Mutating a minibinder against an MPN domain-containing protein

The target is an MPN domain-containing protein from Cytophagales.

Target sequence: MTNLIYELQLSYKAKGCGSKLQKIQGSAEAFRLLQTIFDQDLIAAREEFVVLYLNRAGQVIGYHKAFQGGVSSVICDPKIVLGVALKSLSSGLILAHNHPSGNMSPSEADITLTRKIKNACKEMDIELLDHLILSPDGNYFSFADEGRVL

Starting binder sequence: MEITITLPFRDRNGKRRREVIELFFAEPLDPEIVEEIIEVILERFGLDDLEVEVDPIDEDGEEGEIRVYRRN

Computed backbone of the complex, before any changes:
């Protein structure tokens, strides 16, 4: 604890990009955008978790990406996800993570997390639109397309 | 707007690890909102005794100033 502040690193760039983000109408469009956000050099090596934040028009207004150094699993924290969504005035979310192994089947933990976030979003009038699982070979699984939870 | 947060934590074996959270928004959020987002994240990592200050964006700034300190 004594050196905790010195181990915390923050960087901040305030300037916006000024360009309109992509409107997402289905899993294929979400997948194309997510491929630009996930680190393709590391997609077979580590797990990354991404949340896309969308406005009422279905346009992506932002995202967050989380990963752990040297560990293959990532904590998706619903309080962080919903906190960012509310503060950014998002109307919709898309979740995504990769399976470095290439197994596109959702785990029980993936299913439980998706259900938990869906239920929390519903209470806040936010829509969980999809959850995508990405593989290193360029394939994906969509919870919404497969009718799992969504 | 881009924010990168690197957070220390200990894994289940007690080893020191880091989690990296990157946030991107096409348009800047209000500095007070950015402070609140970061504080929510810090709380979830057990850093709830820290306070964050974010300076307003100026016309020429590509990087804003952000400060972290312990609450009284």
């Amino acid at each position: 604890m004594t050196n905790l502040i010195y181990e915390l690193q923050l960087s901040y760039k305030a300037k916006g990009c000024g360009s309109k983000l992509q409107k997402i109408q289905g899993s294929a469009e979400a997948f194309r955008l997510l491929q630009t956000i996930f680190d393709q050099d590391l997609i077979a090596a580590r797990e990354e978790f991404v949340v896309l934040y969308l406005n009422r028009a279905g346009q992506v207004i932002g995202y967050h990406k989380a990963f752990q150094g040297g560990v293959s699993s990532v904590i998706c924290d619903p309080k962080i996800v919903l906190g960012v969504a509310l503060k950014s005035l998002s109307s919709g979310l898309i979740l995504a993570h990769n399976h470095p192994s290439g197994n596109m089947s959702p785990s029980e933990a993936d299913i439980t997390l998706t259900r938990k976030i869906k239920n929390a979003c519903k209470e806040m009038d936010i829509e969980l639109l999809d959850h995508l699982i990405l593989s290193p070979d360029g394939n994906y699984f969509s919870f919404a397309d497969e009718g799992r939870v969504l | 707007m881009e924010i990168t947060i690197t957070l220390p934590f200990r894994d289940r074996n007690g080893k020191r690890r880091r989690e990296v959270i990157e946030l991107f928004f096409a348009e800047p959020l209000d500095p007070e909102i950015v402070e609140e987002i970061i504080e929510v994240i810090l709380e979830r990592f057990g850093l709830d005794d820290l306070e964050v200050e974010v300076d307003p964006i100026d016309e020429d700034g590509e990087e804003g100033e952000i400060r972290v300190y312990r609450r009284n």

All structures and binding effects described here are computed, not measured.

The first round tests L50W in the binder's third strand, where L50 packs against the target's I5. For the L50W variant, predicted binding to the target persists essentially unchanged. The tryptophan reaches target Y6 and L8 as well as I5, while binder L47 loses touch with target L4. The wider contact may simply be offset by that loss, and the starting sequence remains the working design.

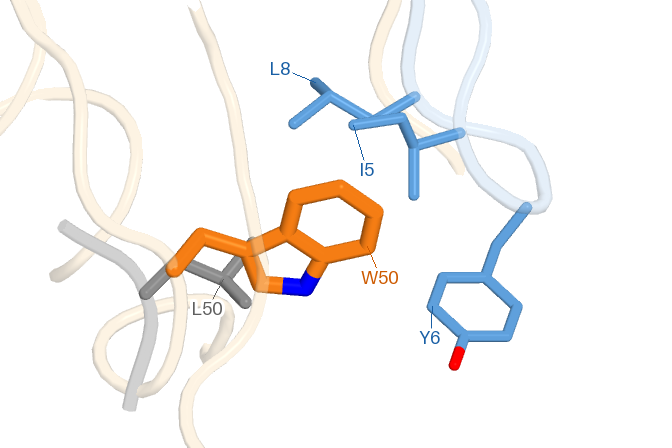
L50W beside target I5, Y6 and L8, with the old side chain in gray, the new one in orange and the target's residues in blue. The close-ups each come from a single predicted structure, whose polar contacts are dashed; some don't hold up in repeat predictions, and the text doesn't count them.

Next comes T6W/E22Q. Binder T6, in the first strand, makes a backbone hydrogen bond with target Q9, and E22, in the second, makes one with target K65. The double change is not expected to alter the binder's affinity appreciably, and it is not kept. Both bonds survive, and W6 adds packing on target Q9 and S11. Strands pair through their main chains, which probably explains why these side chains can be exchanged.

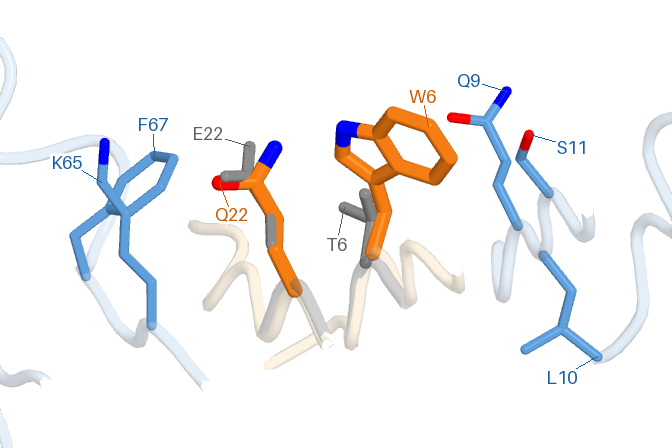
T6W/E22Q with target Q9, L10, S11, K65 and F67.

With L50F, a phenylalanine replaces the binder leucine that rests on target I5. The modelled interaction with the target suffers, so L50 stays. F50 finds no steady contact, binder F25 loses its packing on target G62 and S88, and the salt bridge from binder E43 to target K79 disappears. Since the larger tryptophan is tolerated, bulk alone cannot be the cause; this particular ring seems to fit poorly.

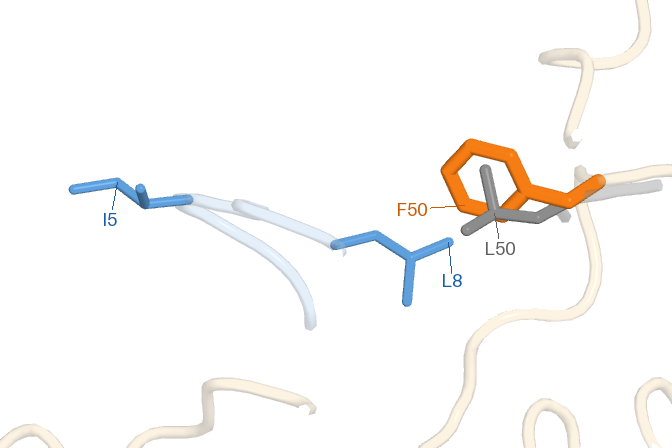
L50F near target I5 and L8.

M1A shortens the binder's first residue, which packs on target Y12 and forms a backbone hydrogen bond with target K15. For this variant, computed binding stays about level. The alanine only grazes the target from Y12 to G16, and binder I3 also leaves Y12, although binder I38 gains contact with target L10. The methionine's contacts appear dispensable, but removing them brings no advantage and the working design keeps M1.

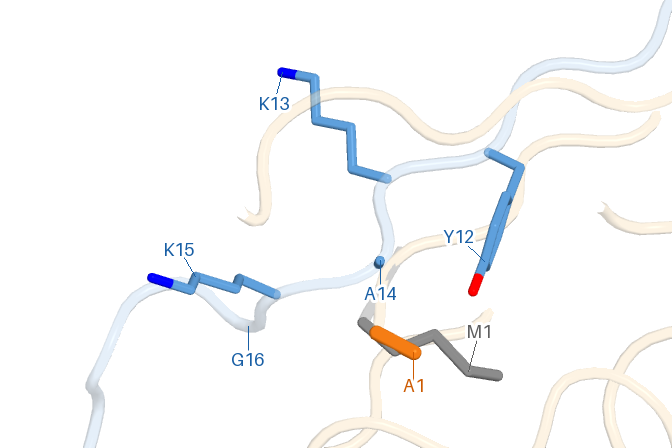
M1A alongside target residues Y12 to G16.

A26G/D55N alters two binder loops. A26 makes backbone hydrogen bonds with target C17 and I61, whereas D55 has no lasting contact with the target. Together the mutations sharply decrease the predicted affinity and are discarded. The complex can no longer be modelled with confidence, so there are no new contacts to interpret. Glycine may loosen a loop that must hold its backbone in place for bonding, but the effect cannot be separated from that of D55N.

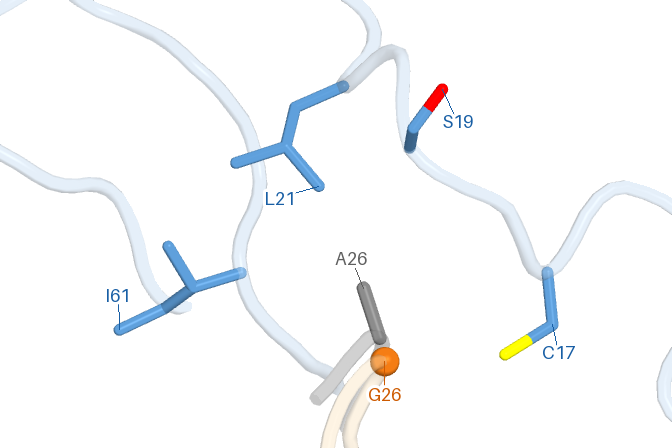
A26G, one mutation of the pair, with target C17, S19, L21 and I61.

The next round combines M1Q/E22N. Binder M1 touches target Y12 and bonds to the K15 backbone, and binder E22 pairs with target K65. The interaction between the target and this variant is predicted to suffer, and neither mutation is kept. Q1 packs on Y12 and hydrogen-bonds to it but gives up the K15 bond, while N22 retains the K65 pairing. Binder E43 loses its salt bridge to target K79, and binder V68 leaves target L10. These distant losses may matter, though neither mutation can be singled out.

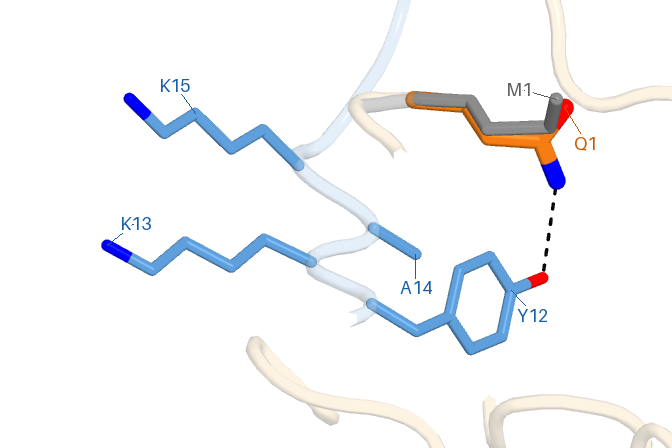
M1Q, one mutation of the pair, with target Y12, K13, A14 and K15.

L23F changes a residue in the binder's second strand that packs on target H64 and V84. For the L23F variant, modelled binding deteriorates, so leucine stays. Phenylalanine touches the same residues and nothing else shifts, leaving the contacts unable to explain the decline. Possibly a rigid ring fits between the target's strand and helix less comfortably than a branched aliphatic side chain.

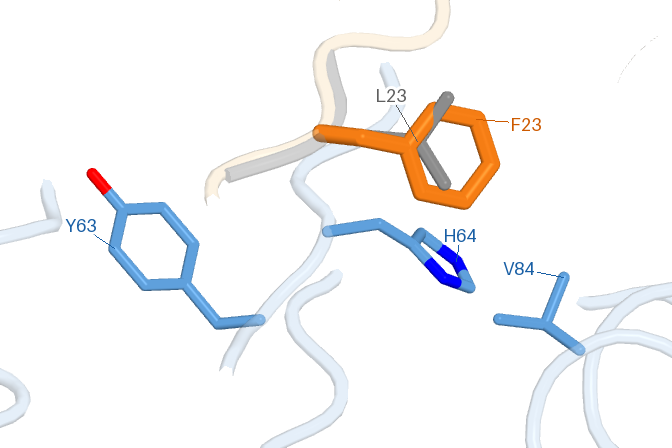
L23F with target Y63, H64 and V84.

E22W places a large aromatic side chain where binder E22 pairs with the backbone of target K65. The change decreases the binder's computed affinity and is dropped. W22 keeps the bond and packs on K65, and new contacts form around target G16 to G18. However, binder V20 loses its backbone bond to target F67, and binder I3 and R44 lose packing on target Y12 and D77. The indole may gain local contact at the expense of neighboring strand pairing.

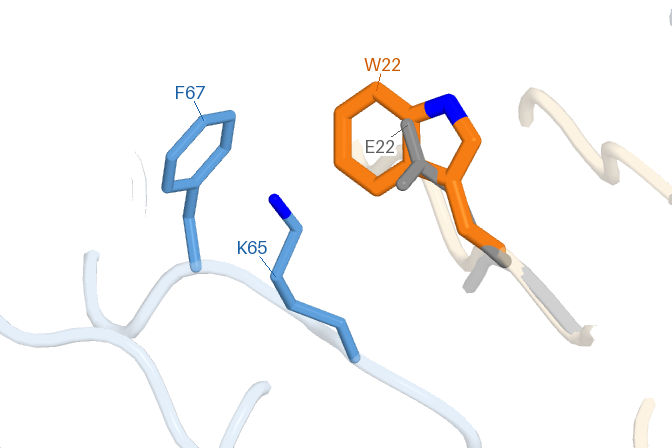
E22W with target K65 and F67.

E2K reverses a charge in the binder's first strand, where E2 makes a backbone hydrogen bond with target K13. The predicted interaction suffers, and E2 is retained. The bond persists, but binder F25 and L47 lose contact with target G62 and L4, respectively. With target lysines at positions 13 and 15, a further positive charge may be unwelcome here, although no direct repulsive contact appears.

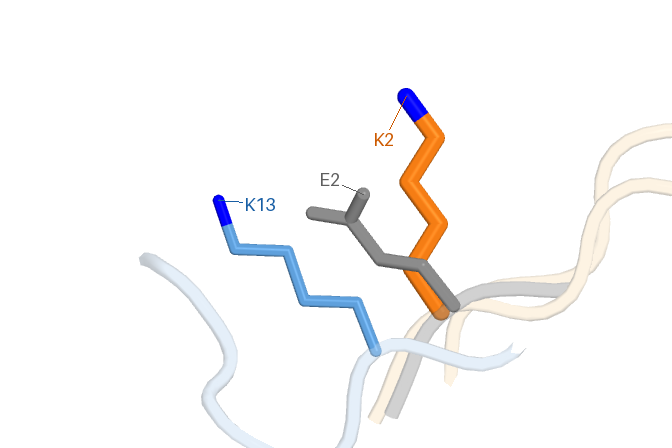
E2K beside target K13.

The following round is E19Q/V40I. Binder E19, in the second strand, only brushes target F67, Q68, V74 and I75, and V40, in the helix, scarcely reaches target K79 and I80. For the E19Q/V40I variant, predicted binding improves. Q19 packs on target Q68 and hydrogen-bonds to the backbone of target I75, while I40 packs on target G83 and K87. An amide can donate a hydrogen bond where a carboxylate cannot, and isoleucine's extra carbon plausibly closes a gap between the helices. Either or both could be responsible, and the pair enters the working design.

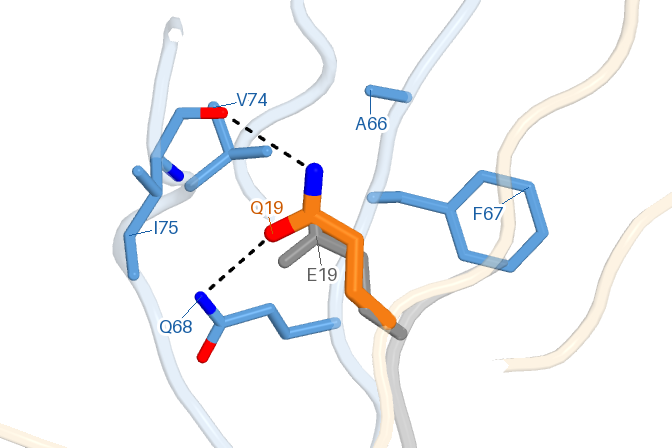
E19Q, one mutation of the pair, with target A66, F67, Q68, V74 and I75.

On this new background, T4V/R10I makes the binder's first strand more hydrophobic. T4 pairs with the backbone of target S11, and R10 has no stable partner on the target. The change leaves the expected affinity much as it is and is not adopted. V4 keeps the pairing, and I10 stays clear of the target too. Valine shares threonine's branched, strand-friendly shape, which likely makes that swap easy to accommodate.

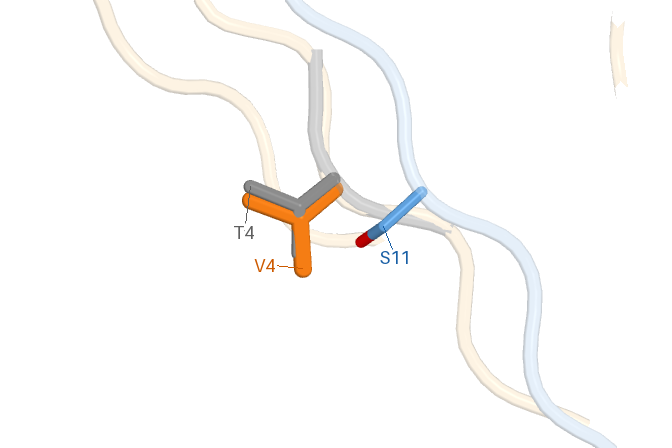
T4V, one mutation of the pair, beside target S11.

I3L/P8N also falls in the first strand, where binder I3 packs on target Y12 and P8 on target E7. The modelled interaction is largely unaffected, so the working design stands. N8 forms backbone bonds with target Y6 and E7, packs on both and adds a further hydrogen bond to E7. Unlike proline, asparagine has a backbone NH to offer, which may let the pairing extend. Against this, L3 hardly touches Y12, binder R16 loses its salt bridge to E7, and binder M1 and L50 leave target Y12 and I5.

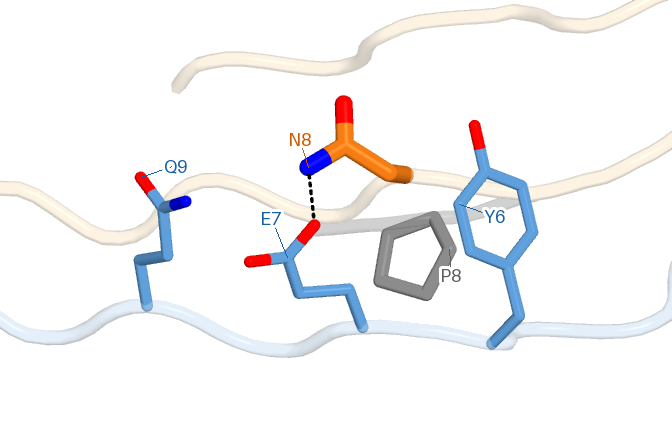
P8N, one mutation of the pair, with target Y6, E7 and Q9 and the old binder laid onto the new pose.

R12E reverses the charge of a binder loop residue that makes no steady contact with the target. For the R12E variant, computed binding remains about the same, and R12 stays. The glutamate finds no partner either, so charge at this distance from the target seems to matter little.

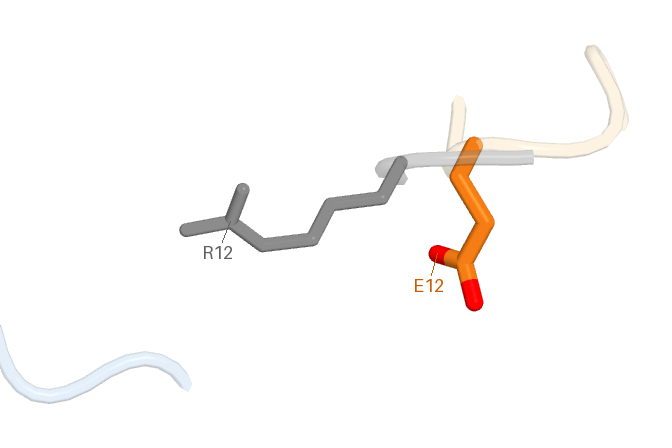
R12E, with no target residue close enough to be drawn.

P8N/R10I brings together two mutations seen earlier, replacing binder P8, which rests on target E7, and the unengaged R10. This change makes no clear difference to the predicted affinity and is set aside. N8 again bonds with target Y6 and E7, and this time I10 pairs with the backbone of target L4 and packs on Y6. Once more, binder R16 loses its salt bridge to E7 and binder L50 leaves target I5. Longer strand pairing appears to trade one set of contacts for another.

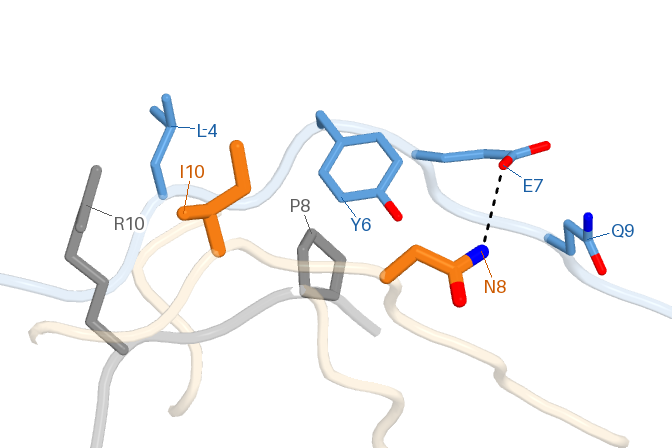
P8N/R10I with target L4, Y6, E7 and Q9 and the old binder laid onto the new pose.

T6V removes the hydroxyl from the binder threonine that pairs with target Q9. The interaction is predicted to be about as strong as before, and T6 remains. V6 keeps the backbone bond and adds packing on Q9, while binder I3 loses target Y12. As with tryptophan at this position, extra side-chain contact seems to add little to the main-chain pairing.

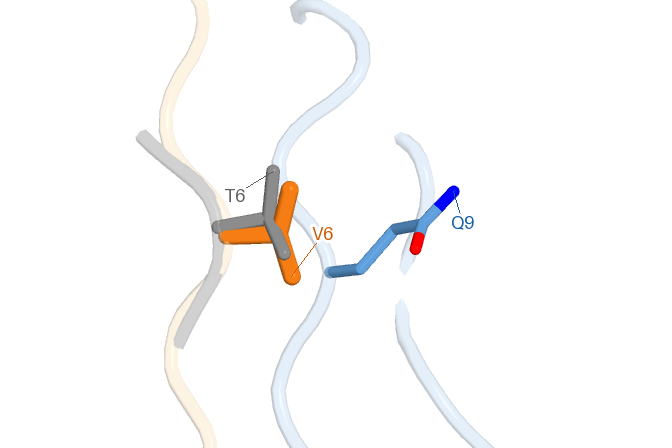
T6V beside target Q9.

F9Y adds a hydroxyl to a first-strand binder ring that packs on target Q68 and I75 in the working design. For the F9Y variant, modelled binding holds steady, and the mutation is not carried forward. Tyrosine preserves the packing and hydrogen-bonds to Q68. Such a bond may yield little because both groups must give up bonds to water to form it.

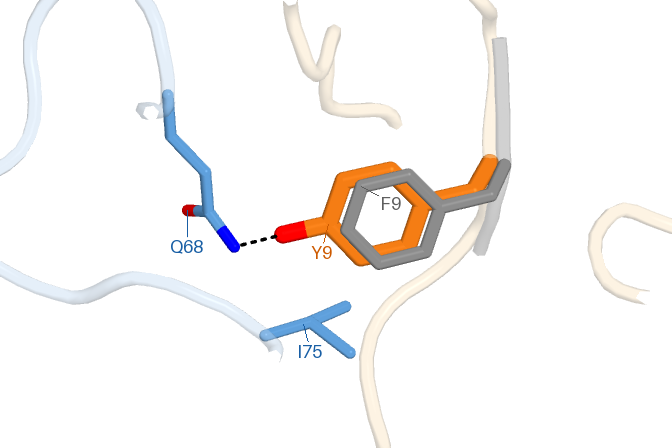
F9Y with target Q68 and I75.

I3L now comes alone, changing the branching of the binder side chain that packs on target Y12. It increases the binder's predicted affinity and joins the working design. L3 packs on Y12, while binder M1 leaves that residue. Farther away, binder F25 gains target Y53 and I61, and binder I40 gains target I80. Leucine may let the whole binder settle more snugly. The earlier I3L/P8N variant, in which L3 hardly reached Y12, shows no such gain, suggesting that the benefit depends on how the rest of the strand lies.

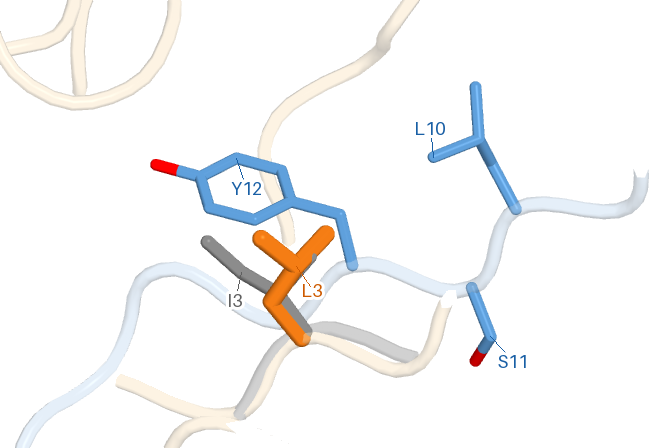
I3L with target L10, S11 and Y12.

T4V is then tested by itself at the binder position that pairs with target S11. The computed interaction is essentially unaffected, so T4 is kept. The backbone bond holds, binder M1 returns to target Y12 as binder V34 leaves it, and binder E2 forms a salt bridge with target K15. The threonine hydroxyl again looks unimportant.

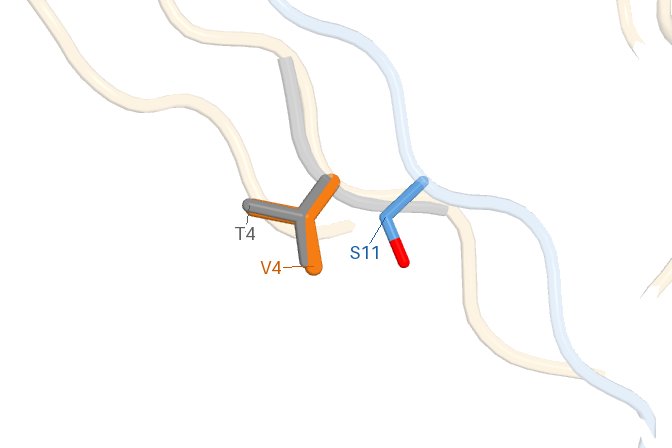
T4V beside target S11.

T6V/K15R pairs a change at binder T6, bonded to the backbone of target Q9, with one at binder K15, a second-strand residue without a steady target contact. For this variant, predicted binding is much the same, and neither mutation is adopted. V6 again keeps the bond and packs on Q9, while R15 remains unengaged. Both substitutions are conservative and seem to leave the important contacts alone.

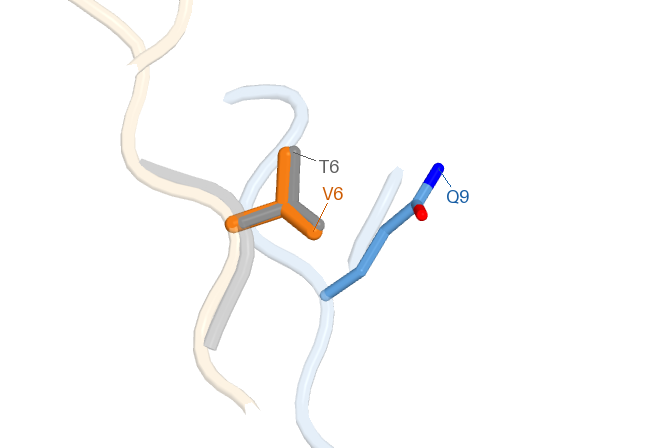
T6V, one mutation of the pair, beside target Q9.

The best design overall carries I3L/E19Q/V40I. It is predicted to bind better than the starting sequence, and its interface is modelled with confidence.

Final binder sequence: MELTITLPFRDRNGKRRRQVIELFFAEPLDPEIVEEIIEIILERFGLDDLEVEVDPIDEDGEEGEIRVYRRN

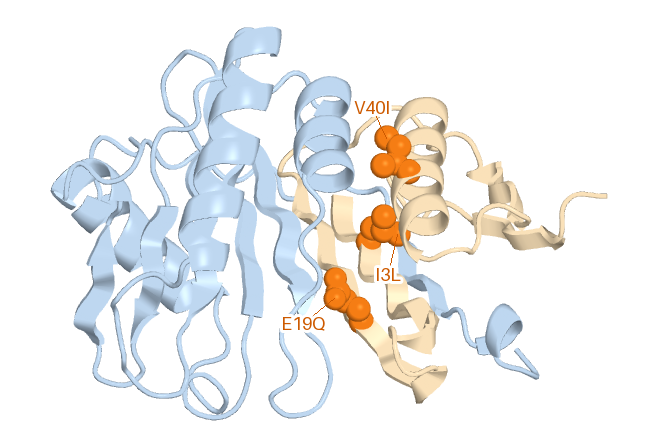
The whole final complex, with the target in pale blue, the binder in pale orange and the side chains that differ from the start as orange spheres.

For this target, the predictions favor a binder that pairs with two of its strands. Binder positions 2, 4 and 6 bond to the backbone of target K13, S11 and Q9, and positions 20, 22 and 24 to target F67, K65 and Y63, with A26 fastening the adjoining loop to target C17 and I61. Positions 4 and 6 accept threonine or valine, whereas positions 2 and 22 are safest left as glutamate.

Hydrophobic side chains carry much of the remaining modelled interface. The predictions favor binder leucine at 3 against target Y12, leucine at 23 against target H64 and V84, and glutamine at 19, near target Q68 and I75, together with isoleucine at 40, against target I80 and G83. Binder F25 spans the target's strand and helix, and binder R16, E36, E43 and R44 form salt bridges with target E7, K87, K79 and D77, though of these five positions none is tested by mutation.

The predictions argue against binder lysine at 2, tryptophan at 22, phenylalanine at 23 or 50, the M1Q/E22N pair and especially A26G/D55N. They give little reason to add bulk or hydrogen bonds for their own sake, and instead favor small changes that improve the fit while preserving both strand pairings.